Engineer: The target is a TMhelix containing protein from Planococcus: MPDKGDDLSMFKTVEQNTKDIEAIKLTLKTHSEQMEALKENATKLESTVTFENRETRAIVTQQVDKLYGLVEKAMGFRTESSSQEHELKMLRWNTLSNVFLKISGSVVALASSGGVIYYVIVEMTK

The starting minibinder is: SPLSFLFAGASPSMRRAAIDIGLALQRALERGLSPEETADRMIRTAREHLRRAGLSPEKLRIAERLFAQLRRDYVNDDPVGVMIKMANISRLA

Structure prediction before any mutation:
Amino acid sequence: MPDKGDDLSMFKTVEQNTKDIEAIKLTLKTHSEQMEALKENATKLESTVTFENRETRAIVTQQVDKLYGLVEKAMGFRTESSSQEHELKMLRWNTLSNVFLKISGSVVALASSGGVIYYVIVEMTK
Amino acid sequence: SPLSFLFAGASPSMRRAAIDIGLALQRALERGLSPEETADRMIRTAREHLRRAGLSPEKLRIAERLFAQLRRDYVNDDPVGVMIKMANISRLA
């Protein structure tokens, strides 16, 4: 029961669908490659941002210890006294908070929370 | 400052975040809050700033891993670890 008009139209439709399927396959392959590259880049970024090396930790440790020693001396603490352990821990963390404020460029919280800590940080950064 | 290299290139939004985080820490210390609650308050402050800065979902996921490490460092009384994690977080923005 051939109808040349219907058969020809169906053949062109199948041909076009075949071309469309091939184009979709190529697009899917390209997207898959792009997604893998994005995943690799995100992994590299995470590694770069989260890396902690021994040299960085040693430098930061040295500076933090120096800062703590100067602040503790200025505030009159004795590092050997266990009776001051809680107060010393609180001072050390408060000192660290003032480092964050100094690095950010703020002077307001430093003046209101501890002039001694601010003064020591300023002297160390000269 | 010898420590300033950790935060070199911090954006203006991260400078505002550092102020708010430092204040959150000071207030929690004055109130005598537990180390866990103190760290959680610092992290909530940092998280809010990162979301307002418009970080991608992938960068926010990385930030959450750094927050967990920072919390652990604070609870374990490791100020060096906290400093390094804060610097790493600031590089995301």

Analyst: All structures and effects of sequence changes here are inferred by computation, not measured.

Engineer: In the first trial, which way does binding move with binder substitutions L6D and N88S?

Analyst: Predicted binding deteriorates, so the starting design remains the current lead. In helix 1, Leu6 packs against target Val60; aspartate loses that contact, and nearby binder residues lose theirs. Ser88 in helix 5 keeps asparagine's packing and backbone hydrogen bond with target Val49, so charge at a hydrophobic contact is the likelier culprit.

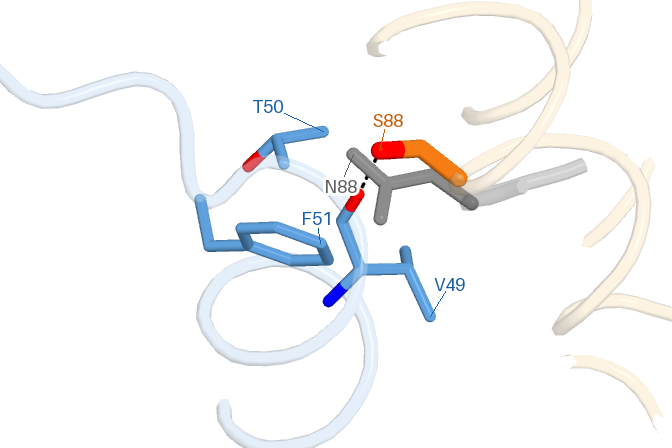
N88S beside target Val49, Thr50 and Phe51, with the old side chain gray, the new one orange and target residues blue. Dashes in these pictures mark polar contacts in a single prediction; the discussion ignores those that don't recur across predictions.

Engineer: What happens if we go with L25A and Y74T?

Analyst: Predicted binding gets much weaker, with no reliable pose. Leu25 in helix 2 rests on target Ser97, and Tyr74 in helix 4 on target Trp93. Both replacements are smaller and may leave gaps.

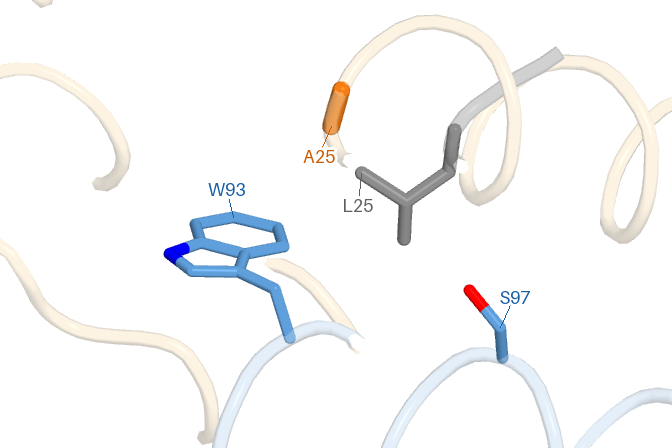
L25A with target Trp93 and Ser97.

Engineer: Would ordering Q26D with D78I give me a better binder?

Analyst: No, a far worse one is predicted, and its placement is uncertain. Gln26 in helix 2 hydrogen-bonds to target Ser97, which the shorter aspartate may not reach. Loop residue Asp78 forms a salt bridge with target Arg57, which isoleucine cannot do.

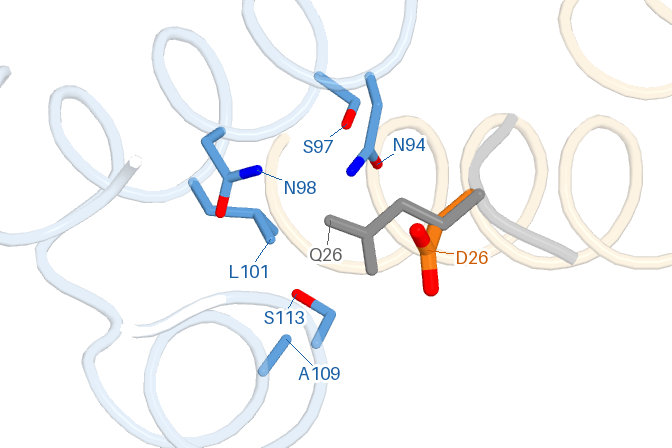
Q26D, laid onto the earlier pose, near target Ser97, Asn98 and Leu101.

Engineer: Would you expect R15Q, I19F and D78Q to loosen the hold?

Analyst: Yes, the predicted hold loosens greatly, leaving no trustworthy arrangement. In helix 2, Arg15 hydrogen-bonds to the backbone of target Ile103, while Ile19 fits against target Leu101, Ser104 and Ser106. Shorter reach at 15, extra bulk at 19 or lost charge at 78 could each matter.

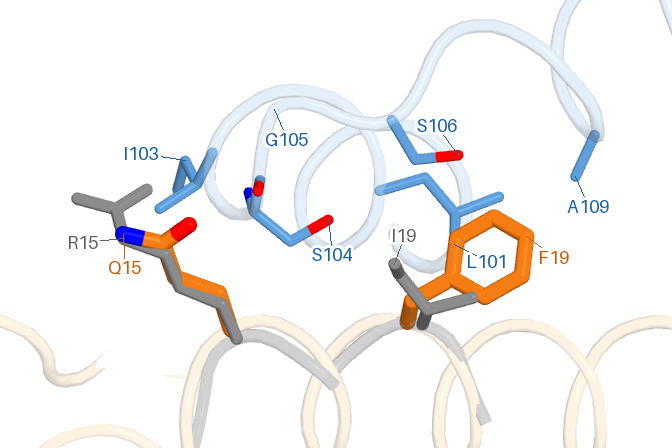
I19F and R15Q, laid onto the earlier pose, near target Leu101, Ile103, Ser104 and Ser106.

Engineer: Which direction does binding take with L25Q, Q26M and D78E?

Analyst: Sharply downward in the prediction, without a dependable pose. Beside target Ser97, the substitutions make a hydrophobic residue polar and remove glutamine's hydrogen-bonding amide. Glu78 keeps the charge but is longer, so charge alone does not rescue this combination.

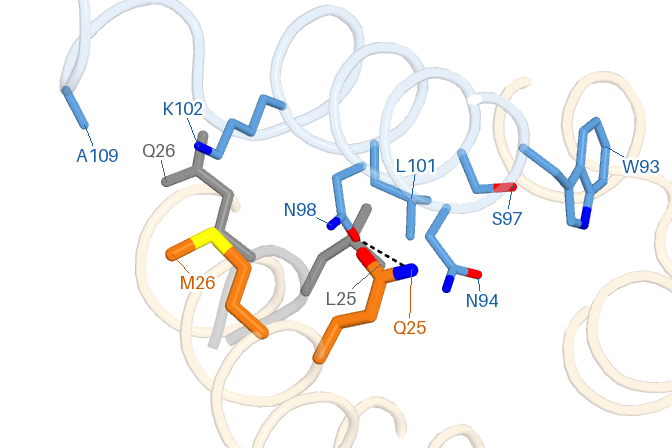
Q26M and L25Q near target Trp93, Ser97 and Asn98.

Engineer: What happens with L25Q, L66W and D77N?

Analyst: Modelled binding gets far weaker, and the docking is unresolved. Besides the polar change at 25, tryptophan may crowd target Val49 and Thr50, where Leu66 of helix 4 sits. Loop residue Asp77, which touches target Lys89 and hydrogen-bonds to Trp93, loses its charge.

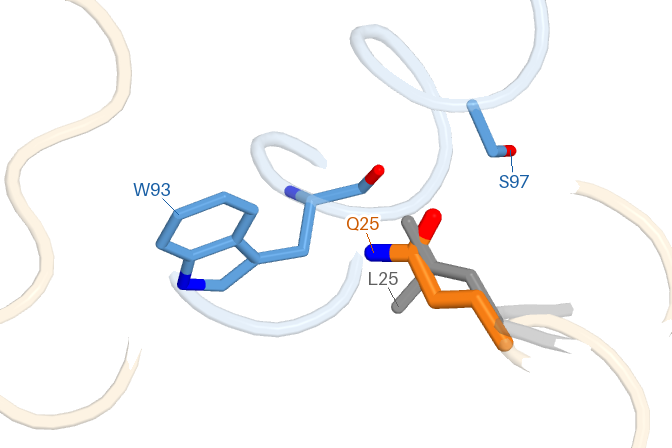
L25Q, laid onto the earlier pose, with target Trp93 and Ser97.

Engineer: Would F5L, V82I and N88V make a better binder?

Analyst: No, a much worse one is expected, with no clear binding mode. Phe5 in helix 1 meets target Ile59, and Val82 in helix 5 meets target Trp93; both change size. Valine at 88 has no side-chain donor for the target's Val49 backbone, which may contribute.

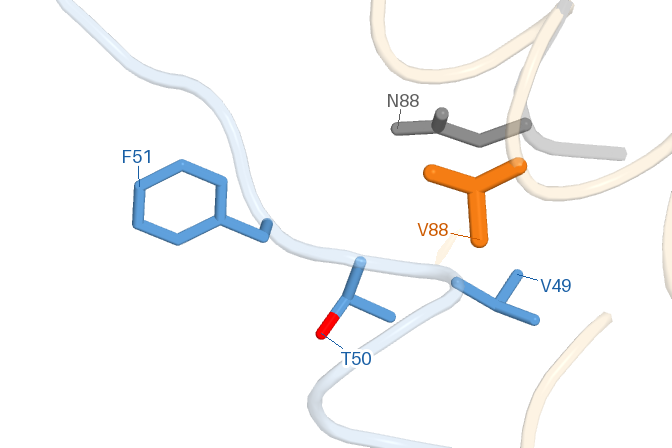
N88V, laid onto the earlier pose, near target Val49, Thr50 and Phe51.

Engineer: Would A18F and L29Q loosen the hold?

Analyst: No, the predicted hold is about unchanged, and neither is kept. Both lie in helix 2. Ala18 only grazes the target, whereas phenylalanine packs against its Phe100 and Ile103. Gln29 retains target Met90 but gives up leucine's contacts with Trp93 and Asn94. Gain and loss may cancel.

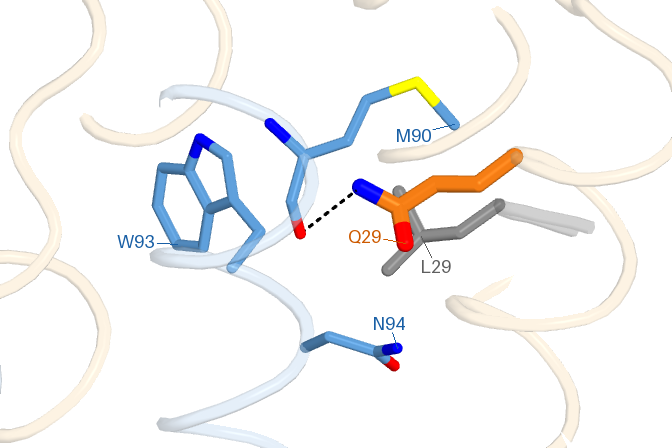
L29Q with target Met90, Trp93 and Asn94.

Engineer: Which way does A18P alone move binding?

Analyst: There is no real predicted change, so the current lead stays. Proline reaches target Phe100, and binder Gln26 gains a hydrogen bond to target Asn98, but packing is lost elsewhere. Although proline often disrupts helices, it seems tolerated here.

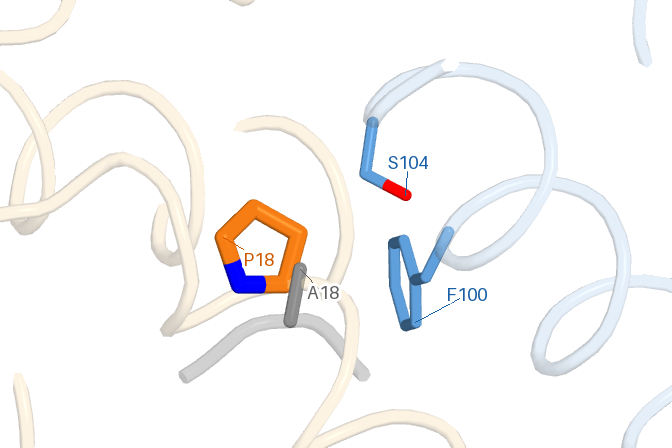
A18P with target Phe100 and Ser104.

Engineer: What if we go with P2D, L3D and N88R?

Analyst: Predicted binding weakens greatly, and no convincing pose emerges. In helix 1, Pro2 and Leu3 lie against target Gln63, with Leu3 also reaching Val99. Two negative charges probably suit that packing poorly, and arginine may be too long beside target Val49.

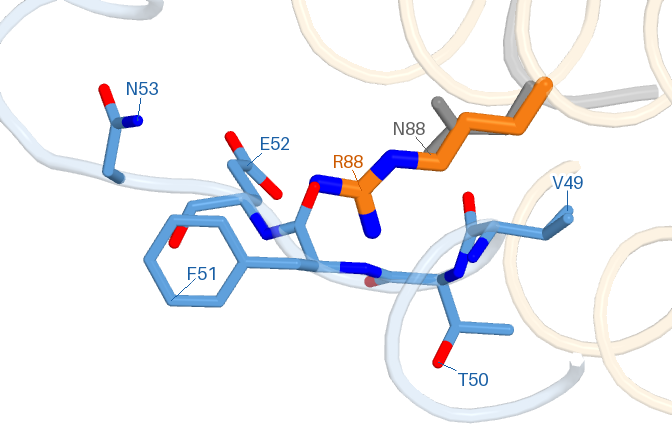
N88R, laid onto the earlier pose, near target Val49, Phe51 and Glu52.

Engineer: Would ordering L23R with Q69E get me a better binder?

Analyst: No, a roughly equivalent one is predicted, so neither carries forward. Leu23 in helix 2 and Gln69 in helix 4 have no consistent target contact. Arg23 just brushes target Leu110 and Glu69 stays clear, which may explain why the charges are tolerated.

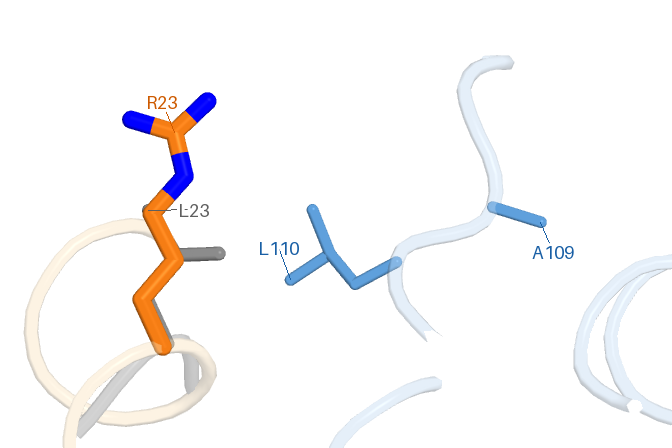
L23R near target Ala109 and Leu110.

Engineer: Would you expect P79R and V80I to loosen the hold?

Analyst: Yes, the modelled hold loosens drastically, and the binder's position becomes uncertain. In helix 5, Pro79 nestles against target Tyr68 and Trp93, and Val80 against target Arg57, Val60, Thr61 and Val64. Such snug sites may lack room for larger residues.

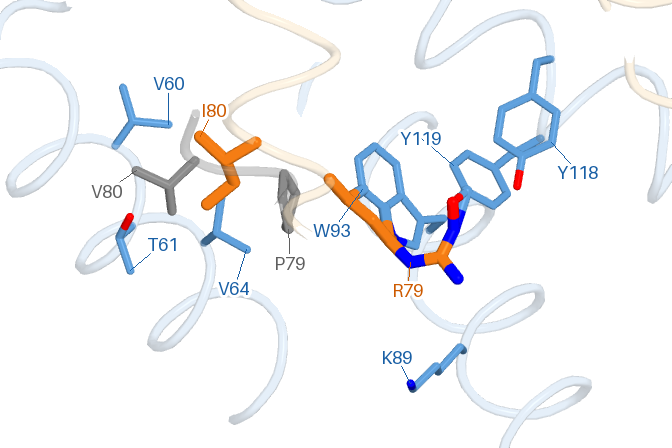
V80I and P79R near target Val60, Thr61, Val64 and Trp93.

Engineer: Which direction does binding take with A68P and M86L?

Analyst: Predicted binding improves, and this becomes the current lead. Binder position 68, in helix 4, has no lasting target contact either way. In helix 5, Leu86 packs on target Phe100 as methionine does, perhaps more rigidly. Binder Ser1 and Gln26 gain hydrogen bonds to the target's Met124 backbone and Asn98, while Asn88 loses its own. Neither substitution can be credited separately.

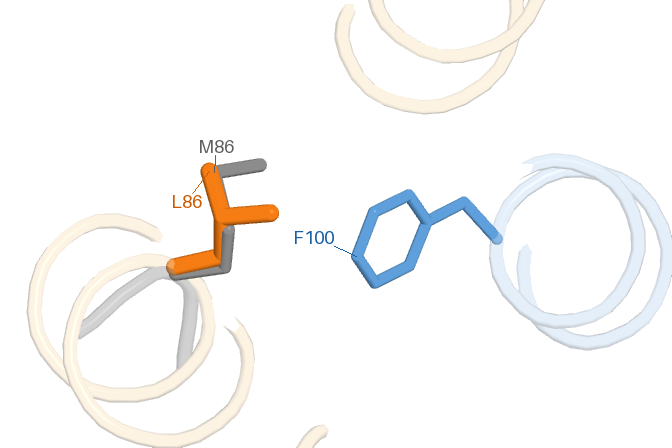
M86L against target Phe100.

Engineer: What happens if we add D77N alone?

Analyst: Predicted binding gets weaker, so Asp77 stays. Asparagine preserves the hydrogen bond to target Trp93 but loses contact with target Lys89. That suggests the negative charge is useful near the lysine.

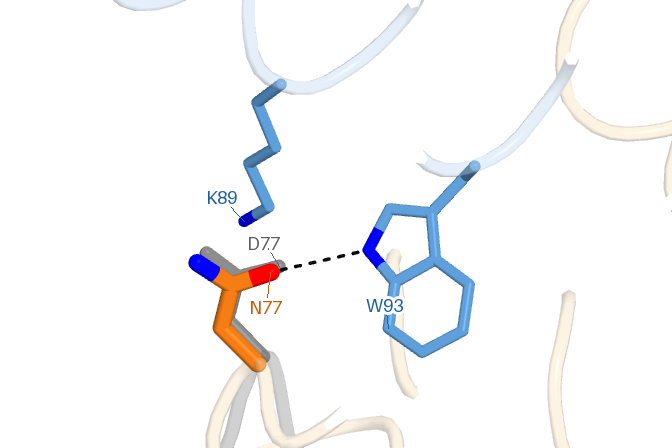
D77N with target Lys89 and Trp93.

Engineer: Would F7I give me a better binder than I have now?

Analyst: Yes, a better one is predicted, and it becomes the current lead. In helix 1, Phe7 packs against target Phe100 and Ile103, whereas isoleucine only skims Ile103 and Ser104. Binder Phe5 gains target Thr56 and Pro79 gains target Val64, so the benefit may come from slight resettling.

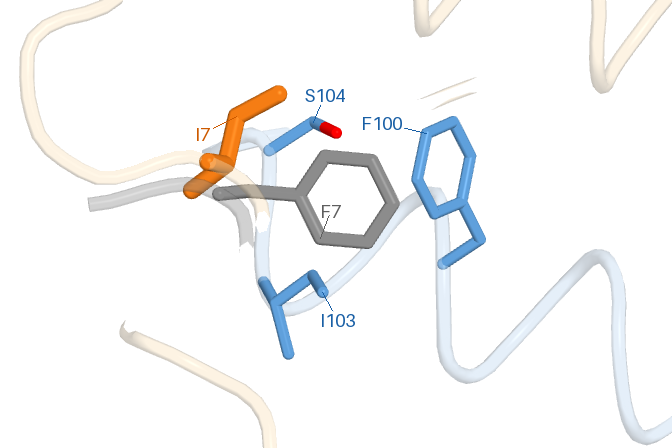
F7I with target Phe100, Ile103 and Ser104.

Engineer: Would S4A loosen the hold?

Analyst: Yes, the predicted hold loosens greatly, so Ser4 stays. Neither residue at this helix 1 position engages the target consistently. Binder Ile62 loses target Leu45 while other contacts appear, which does not explain so large a drop.

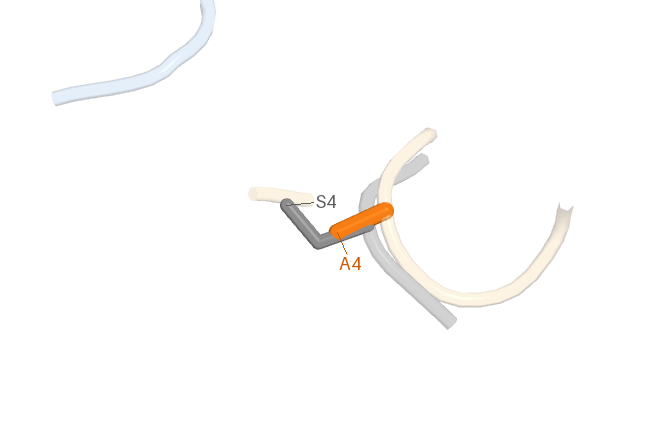
S4A, with no target residue close enough to draw.

Engineer: Which way does binding move with I7F, A18L and K59A?

Analyst: Predicted binding improves, giving a new current lead. Restored Phe7 again packs against target Phe100 and Ile103. Leu18 touches Phe100, as Ala18 does by this stage, but offers more hydrophobic surface. In helix 4, Ala59 gives up lysine's contact with target Leu45, which binder Leu92 picks up. Since F7I alone is favorable, its reversal is not necessarily the source of the gain.

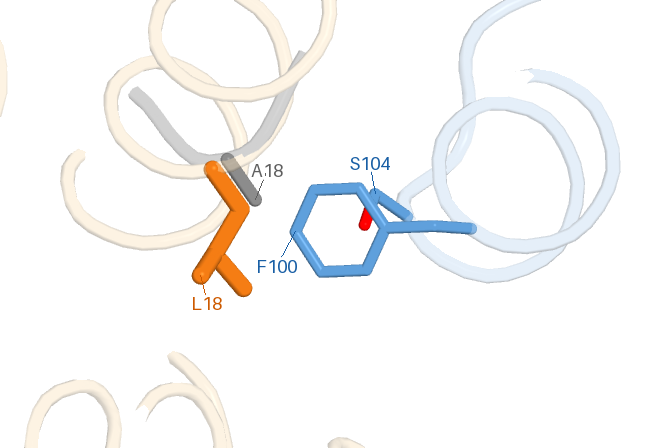
A18L with target Phe100 and Ser104.

Engineer: Which design is best overall?

Analyst: That one, carrying A18L, K59A, A68P and M86L. Its interface is confidently modelled, and its predicted binding far exceeds the starting design's: SPLSFLFAGASPSMRRALIDIGLALQRALERGLSPEETADRMIRTAREHLRRAGLSPEALRIAERLFPQLRRDYVNDDPVGVMIKLANISRLA

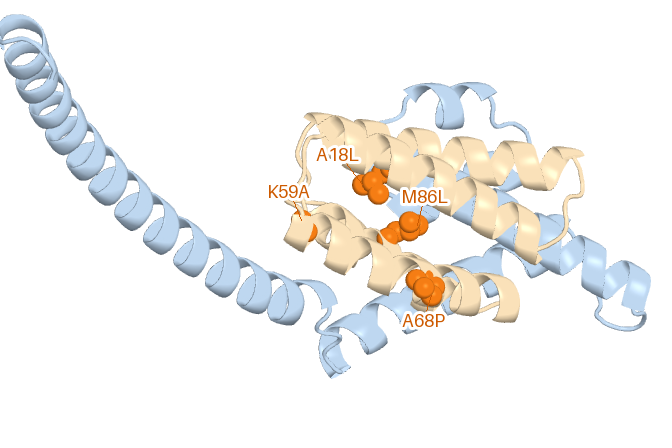
The final complex, with the target pale blue, the binder pale orange and side chains differing from the start as orange spheres.

Engineer: What does this target want from a binder?

Analyst: The predictions favor hydrophobic packing supported by well-placed polar groups. Binder Phe7, Leu18, Met83 and Leu86 surround target Phe100, though isoleucine also serves at 7. Binder Leu29, Tyr74, Pro79 and Val82 cover target Trp93. Binder Leu3, Leu6 and Val80 meet target Val60, and Ile19 and Leu25 pack around target Leu101 and Ser97.

Among polar contacts, they favor binder Asp77 near target Lys89, Asp78 paired with target Arg57, and hydrogen-bond donors at binder positions 15, 26 and 88. Binder Arg65 and Lys85 bridge to target Glu46 and Glu52, though neither is varied.

They disfavor D77N and, for unclear reasons, S4A. More tentatively, since these changes come only in combinations, avoid aspartate at helix 1's packing positions, small or polar residues at 25, replacing Asp78, and extra bulk at 79 and 80.